# Side-chain replacements in a nanobody against a gamma-butyrobetaine hydroxylase-like domain

A lone tryptophan marked the binding site, set in a helix beside several strands. It belonged to the target, a gamma-butyrobetaine hydroxylase-like N-terminal domain-containing protein from Pseudomonadota. All structures and binding effects here were computed, and confirming them would take experiments.

Target sequence: MNTPSLTELRLERARRVLVCEFADGQSFELDCEYLRTHSPSAEVRGHGLSEPKLLTGKQQVNIEAIEPIGSYAVALRFDDGHDTGIYAWDFLYRLGRDMETNKRRYRERLAEAGLLEG

Starting nanobody: QVQLQESGGGLVQAGGSLRLSCAASGYISSDDPMGWYRQAPGKEREFVAAIVGRRIRIYADSVKGRFTISRDNAKNTVYLQMNSLKPEDTAVYYCAAKVDEYGETYDYWGQGTQVTVSS

Backbone model:
């Protein structure tokens, strides 16, 4: 549908965030753990689940490289070796818009699986 | 066929500024990404900045707040304004474009321009 246009991406490695600015004036700081655990890659989303695969141990993951893909996306390479996620501008917007809901659901899934630790 | 020609490199003292230009000959759509990579001796080529269309700017962390990419579509030229230069910015800077032709994406590269930052 009508997602606002992306205007700028900035990788901030010291903070482990990707800053995404959009034409509607919104600026989202998407942390690397969130980006990694919610990657659009088939490895994370293609395992027959209605939700992303439940990944753990990603609290310290960082982005080591960013590569433009056409006019519509970036590929992010994480320092855990994951490099198959293609993050389209509209997907980045949805991640920012839904961040609180998605993070809450992720924590719930960790708790349900007995994996929630400090 | 697309050809990319960089200019503006040189020797500069730390803290100084340079402006790199990349003129493209041949057809490049404003939707085709253009940008800059750099390669220091003994290191792999690394992404610096890219621009998609007139507005979308993408920056690597290493150049945060110091480099600005811009594009003049009328001149088919991309610029990299480099401020507050540091010795670690020393590298050959390559202009690149990712051009979609007949359903296939082609990568075009310039020959590179040397930037040397003395301490």
């Amino acid at each position: 549908m009508n997602t606002p246009s992306l205007t700028e991406l900035r990788l901030e490695r010291a903070r482990r965030v990707l800053v995404c600015e959009f034409a509607d004036g919104q600026s989202f700081e998407l942390d690397c753990e969130y980006l990694r655990t919610h990657s659009p890659s088939a490895e994370v989303r293609g395992h027959g689940l209605s939700e992303p695969k439940l990944l753990t141990g990603k609290q310290q993951v960082n982005i080591e490289a960013i590569e433009p893909i056409g006019s519509y996306a970036v590929a992010l390479r994480f320092d855990d070796g994951h490099d198959t996620g293609i993050y389209a501008w509209d997907f980045l917007y949805r991640l920012g818009r839904d961040m609180e809901t998605n993070k809450r659901r992720y924590r719930e899934r960790l708790a349900e699986a007995g994996l929630l630790e400090g | 066929q697309v050809q990319l020609q960089e200019s503006g490199g040189g020797l500069v003292q730390a803290g100084g500024s340079l402006r790199l230009s990349c003129a493209a000959s041949g057809y490049i759509s404003s939707d085709d990404p253009m940008g800059w990579y750099r390669q220091a001796p003994g290191k792999e080529r690394e992404f610096v900045a890219a621009i998609v269309g007139r507005r979308i700017r993408i920056y690597a962390d290493s150049v945060k707040g110091r480099f600005t990419i811009s594009r003049d579509n009328a001149k088919n030229t991309v610029y990299l304004q480099m401020n507050s230069l540091k010795p670690e910015d020393t590298a050959v800077y390559y202009c690149a474009a990712k051009v979609d032709e007949y359903g296939e994406t082609y990568d075009y590269w310039g020959q590179g321009t040397q930037v040397t930052v003395s301490s």

Numbering ran sequentially along each chain, without an antibody scheme. Initially, the binder's CDR2 loop paired backbone to backbone with target Thr7 and Leu9, while binder Ile56 rested against the tryptophan, Trp89. Each design was built from, and compared with, the best so far, called the parent sequence.

1. When the binder took on Y59M, K98Q, E101P and G103S, its predicted engagement was enhanced. Binder Met59 kept the contacts with target Glu8 and Leu9 and added a backbone hydrogen bond to Leu11. Binder position 98 exchanged a salt bridge to target Glu67 for hydrogen bonds to the Pro68 and Gly70 backbone, while positions 101 and 103 made little or no contact. No replacement could be credited alone, and all four were carried forward.

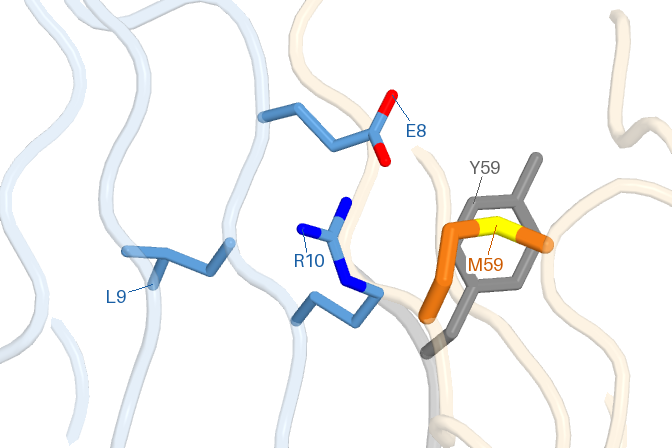
Y59M beside target Glu8, Leu9 and Arg10, with the old side chain gray, the new one orange and target residues blue. Throughout, dashed lines are the polar contacts of just the one model drawn; the text goes by what most predictions agree on, which may be fewer bonds.

2. Introduced into the binder, I56F severely compromised predicted affinity. The isoleucine had nestled against target Leu6 and Trp89, and the variant could not be placed reliably. The ring may have been too bulky for this hydrophobic patch.

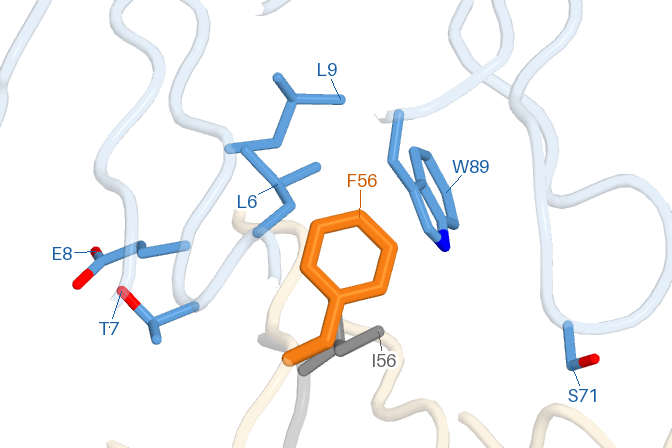
I56F near target Leu6, Leu9, Ser71 and Trp89.

3. R57K was a loss for computed binding. Lysine preserved the backbone pairing with target Thr7 and Leu9, but not arginine's salt bridge to target Glu8. Positive charge alone seemed insufficient without the reach and geometry of the guanidinium group.

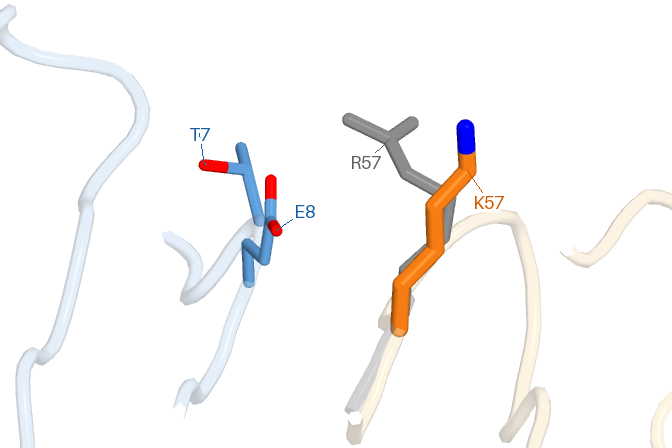
R57K beside target Thr7 and Glu8.

4. E104R was evaluated next, and was modelled as a far tighter binder than the parent sequence. Both side chains lay against target Ile69, but arginine also hydrogen-bonded to the target Asp83 backbone. Putting a positive hydrogen-bond donor in place of an acid near this aspartate plausibly explained the gain. The replacement was kept.

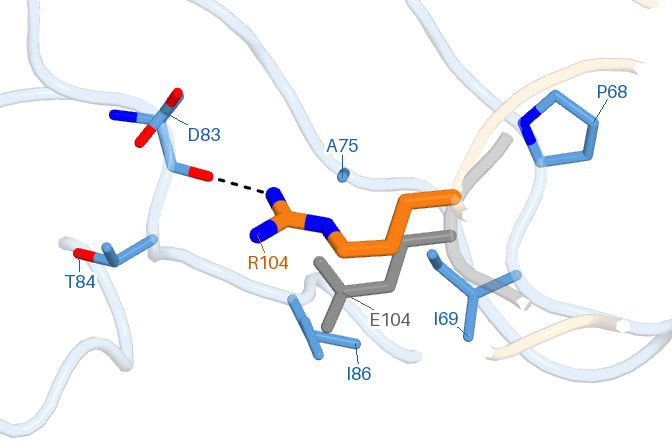
E104R among target Ile69, Asp83, Thr84 and Ile86.

5. The binder with Y106N was expected to bind far less avidly than the parent sequence. Tyrosine had covered target Pro68, whereas asparagine only grazed target Glu67, and binder Gln98 also lost its packing against the proline. Aromatic rings sit well on proline, and a small amide probably could not substitute.

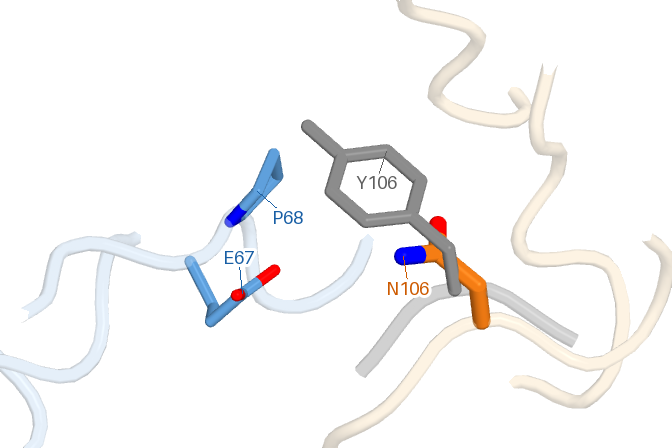
Y106N beside target Glu67 and Pro68.

6. The variant with V52Y, R57H, I58S and Q98V was predicted to bind much less strongly, and no dependable complex emerged. The old side chains had engaged target Ser71, Glu8, Leu9, Ile66, Pro68 and Gly70, so the damage could not be traced to one replacement.

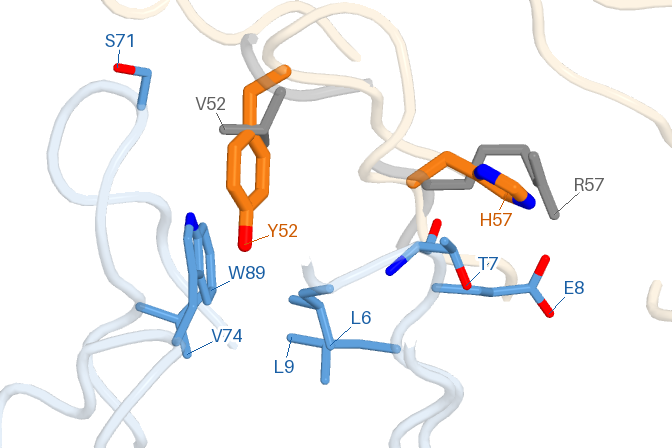
V52Y and R57H laid onto the parent sequence's pose, near target Thr7, Glu8, Ser71 and Trp89.

7. When the binder took on G53Y, its modelled engagement was greatly impaired. Glycine had only brushed target Ser71, and tyrosine packed against it, but binder Met59 and Gln98 lost their packing on target Glu8 and Pro68, respectively. The added bulk may have disturbed the wider fit.

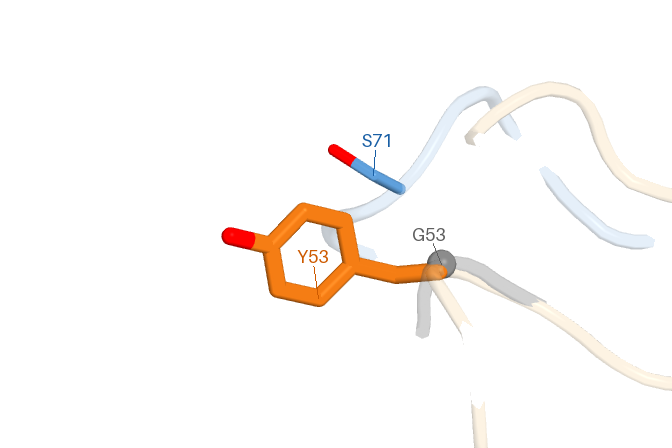
G53Y beside target Ser71.

8. Introduced together, R57F, I58Y, M59H and P101Q sharply reduced predicted affinity, leaving no trustworthy binding arrangement. Three replacements fell in the binder strand running along target Thr7 to Leu11, and the fourth removed a proline that touched target Ile69. Crowding along the strand was a possible cause, though not an isolated one.

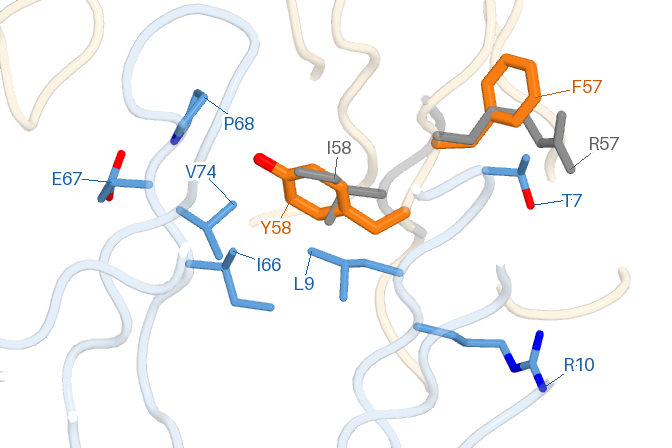
I58Y and R57F near target Thr7, Leu9, Ile66 and Pro68.

9. The combination of M59Y, Q98K, P101E and Y106K was a loss for computed binding. The binder shifted, although its Tyr59 maintained backbone pairing with target Leu9 and Leu11. Its CDR3 loop gave up hydrogen bonds and packing along target Pro68 to Gly70, which seemed the likelier source of the loss.

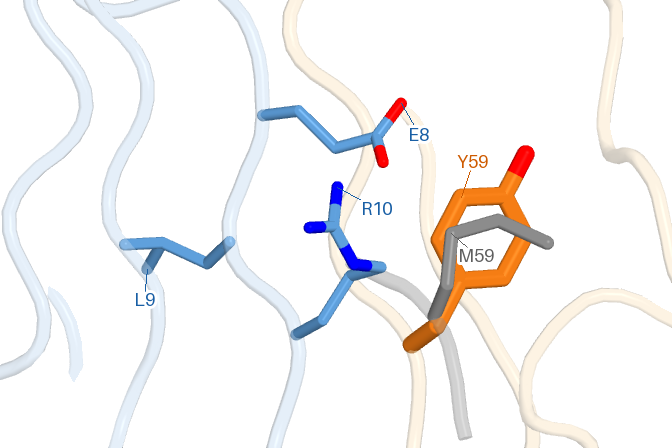
M59Y beside target Glu8, Leu9 and Arg10.

10. The next replacement, G53F, gave a far looser predicted binder than the parent sequence. Glycine had sat just within reach of target Ser71, and with phenylalanine no convincing complex was found. Together with G53Y, this suggested too little room for a ring, or a need for glycine's backbone flexibility.

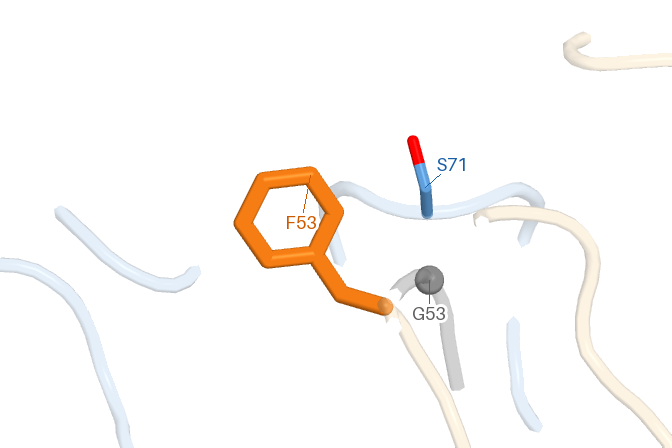
G53F beside target Ser71.

11. The binder with R57S was expected to bind less avidly than the parent sequence. Serine still paired with the backbone of target Thr7 and Leu9, but the salt bridge to target Glu8 disappeared, as did binder Met59's hydrogen bond to target Leu11. As with lysine, the missing bridge was a likely cause.

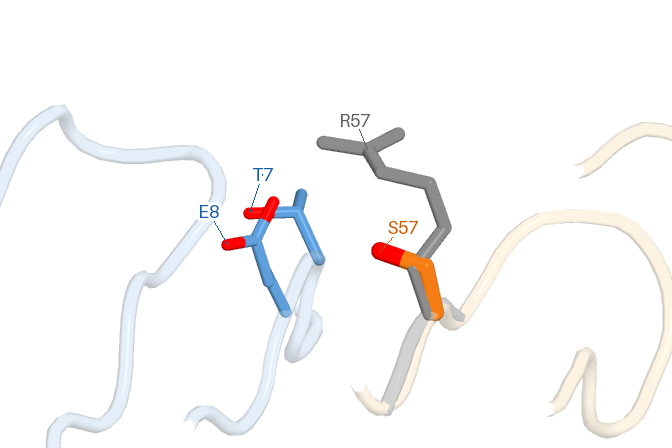
R57S beside target Thr7 and Glu8.

12. The variant with R55K, R57E, Q98Y and R104Q was predicted to bind much less strongly, and its position on the target was uncertain. It removed the side chains bonded to target Glu8, Pro68, Gly70 and Asp83. Binder Glu57 might also have repelled target Glu8, but the effects were inseparable.

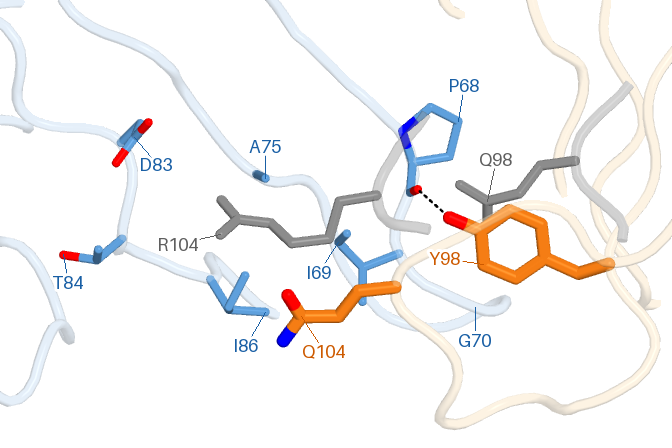
R104Q and Q98Y near target Pro68, Ile69, Gly70 and Asp83.

13. When the binder took on Y106K, its computed engagement was badly impaired. Lysine formed a salt bridge with target Glu67 and a hydrogen bond to the target Pro68 backbone. These apparently could not make up for the tyrosine ring's packing on that proline, consistent with Y106N.

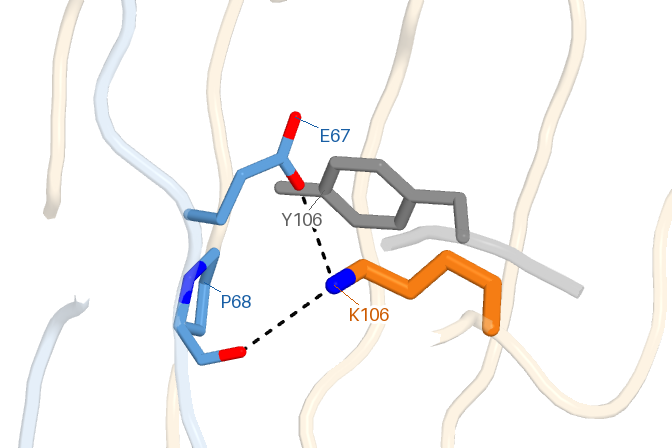
Y106K beside target Glu67 and Pro68.

14. Introduced into the binder, R55D improved predicted affinity. Arginine and aspartate alike only skimmed target Thr7, so the contacts did not explain the gain. The replacement joined the parent sequence.

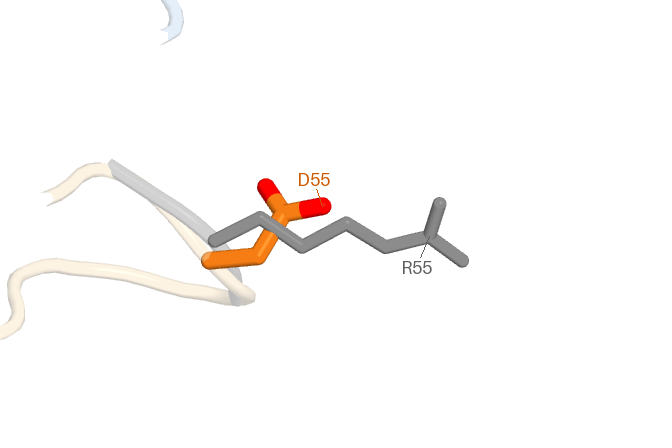
R55D, with no target residue close enough to be drawn.

15. T105R was a loss for modelled binding. Threonine had hydrogen-bonded to target Glu67, which arginine scarcely contacted despite its opposite charge. The short hydroxyl side chain probably suited the spacing better.

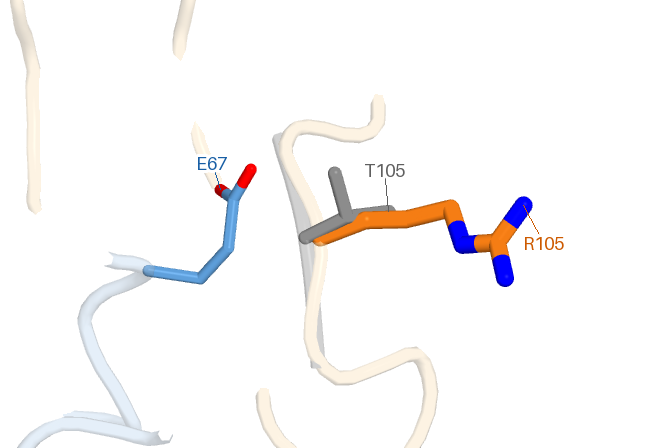
T105R beside target Glu67.

16. Q98K was then evaluated alone, and gave a looser predicted binder than the parent sequence. Lysine retained the hydrogen bond to the target Pro68 backbone, but lost the packing there and the bond to target Gly70. Binder Pro101 and Arg104 also stopped packing against target Ile69. Glutamine's amide, both donor and acceptor, seemed better matched to this backbone.

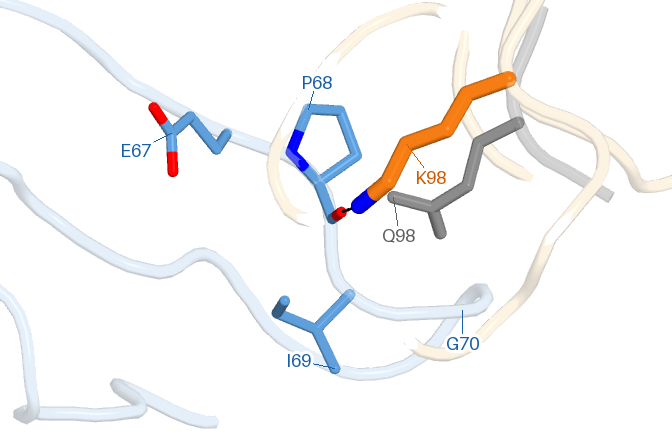
Q98K along target Glu67, Pro68, Ile69 and Gly70.

17. The binder with P33E, V52H, R57Y and Q98I was expected to bind far less avidly than the parent sequence, and it settled into no reliable orientation. The replaced side chains had held target Pro68, Gly70, Ser71 and Glu8, and any of those changes could have contributed.

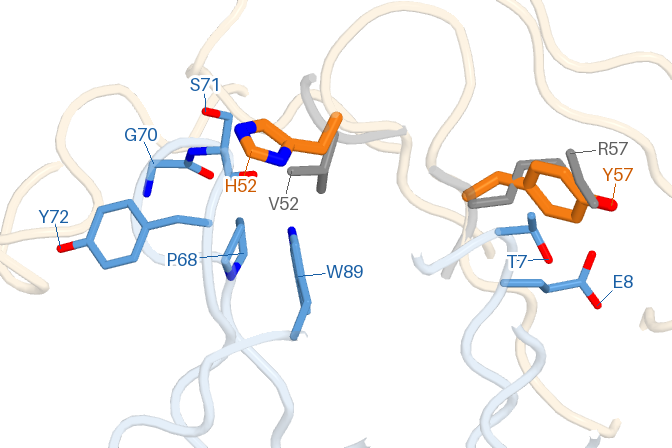
V52H and R57Y laid onto the parent sequence's pose, near target Glu8, Pro68, Ser71 and Trp89.

18. The R104E variant was predicted to bind much less strongly. Glutamate still leaned on target Ile69 but lost the hydrogen bond to the target Asp83 backbone, and binder Pro101 no longer packed on that isoleucine. This reversal of design 4 supported the inferred role of arginine.

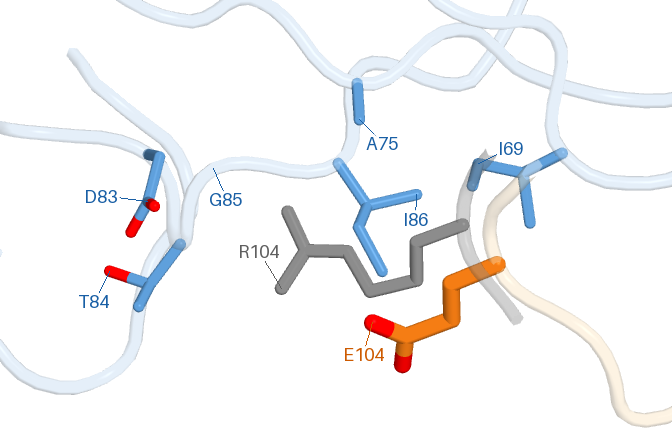
R104E among target Ile69, Asp83, Thr84 and Ile86.

The best overall was design 14, carrying R55D, Y59M, K98Q, E101P, G103S and E104R. It was predicted to bind far better than the starting nanobody, with a confidently modelled interface.

Final sequence: QVQLQESGGGLVQAGGSLRLSCAASGYISSDDPMGWYRQAPGKEREFVAAIVGRDIRIMADSVKGRFTISRDNAKNTVYLQMNSLKPEDTAVYYCAAQVDPYSRTYDYWGQGTQVTVSS

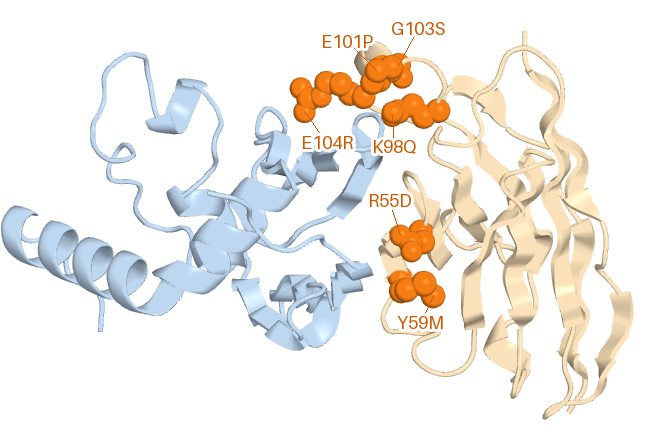
The final complex, with the target pale blue, the binder pale orange and side chains that differ from the start as orange spheres.

The predictions favored a binder that held two stretches of the target. Along target Thr7 to Leu11, binder residues 57, 59 and 61 supplied backbone pairing, and arginine at 57, bridging to target Glu8, was preferred over lysine or serine. Beside them, the aliphatic binder residues Ile56 and Ile58 covered target Leu6, Trp89, Leu9 and Ile66.

Along target Glu67 to Gly70, the predictions favored a glutamine amide at binder position 98, a threonine hydroxyl at 105 and a tyrosine ring at 106, with arginine at 104 reaching the target Asp83 backbone. Aspartate was preferred over arginine at binder position 55, for reasons that remained unclear. The predictions disfavored aromatic rings at binder positions 53 and 56, glutamate at 104, and long positive side chains at 98, 105 or 106, even with target Glu67 nearby.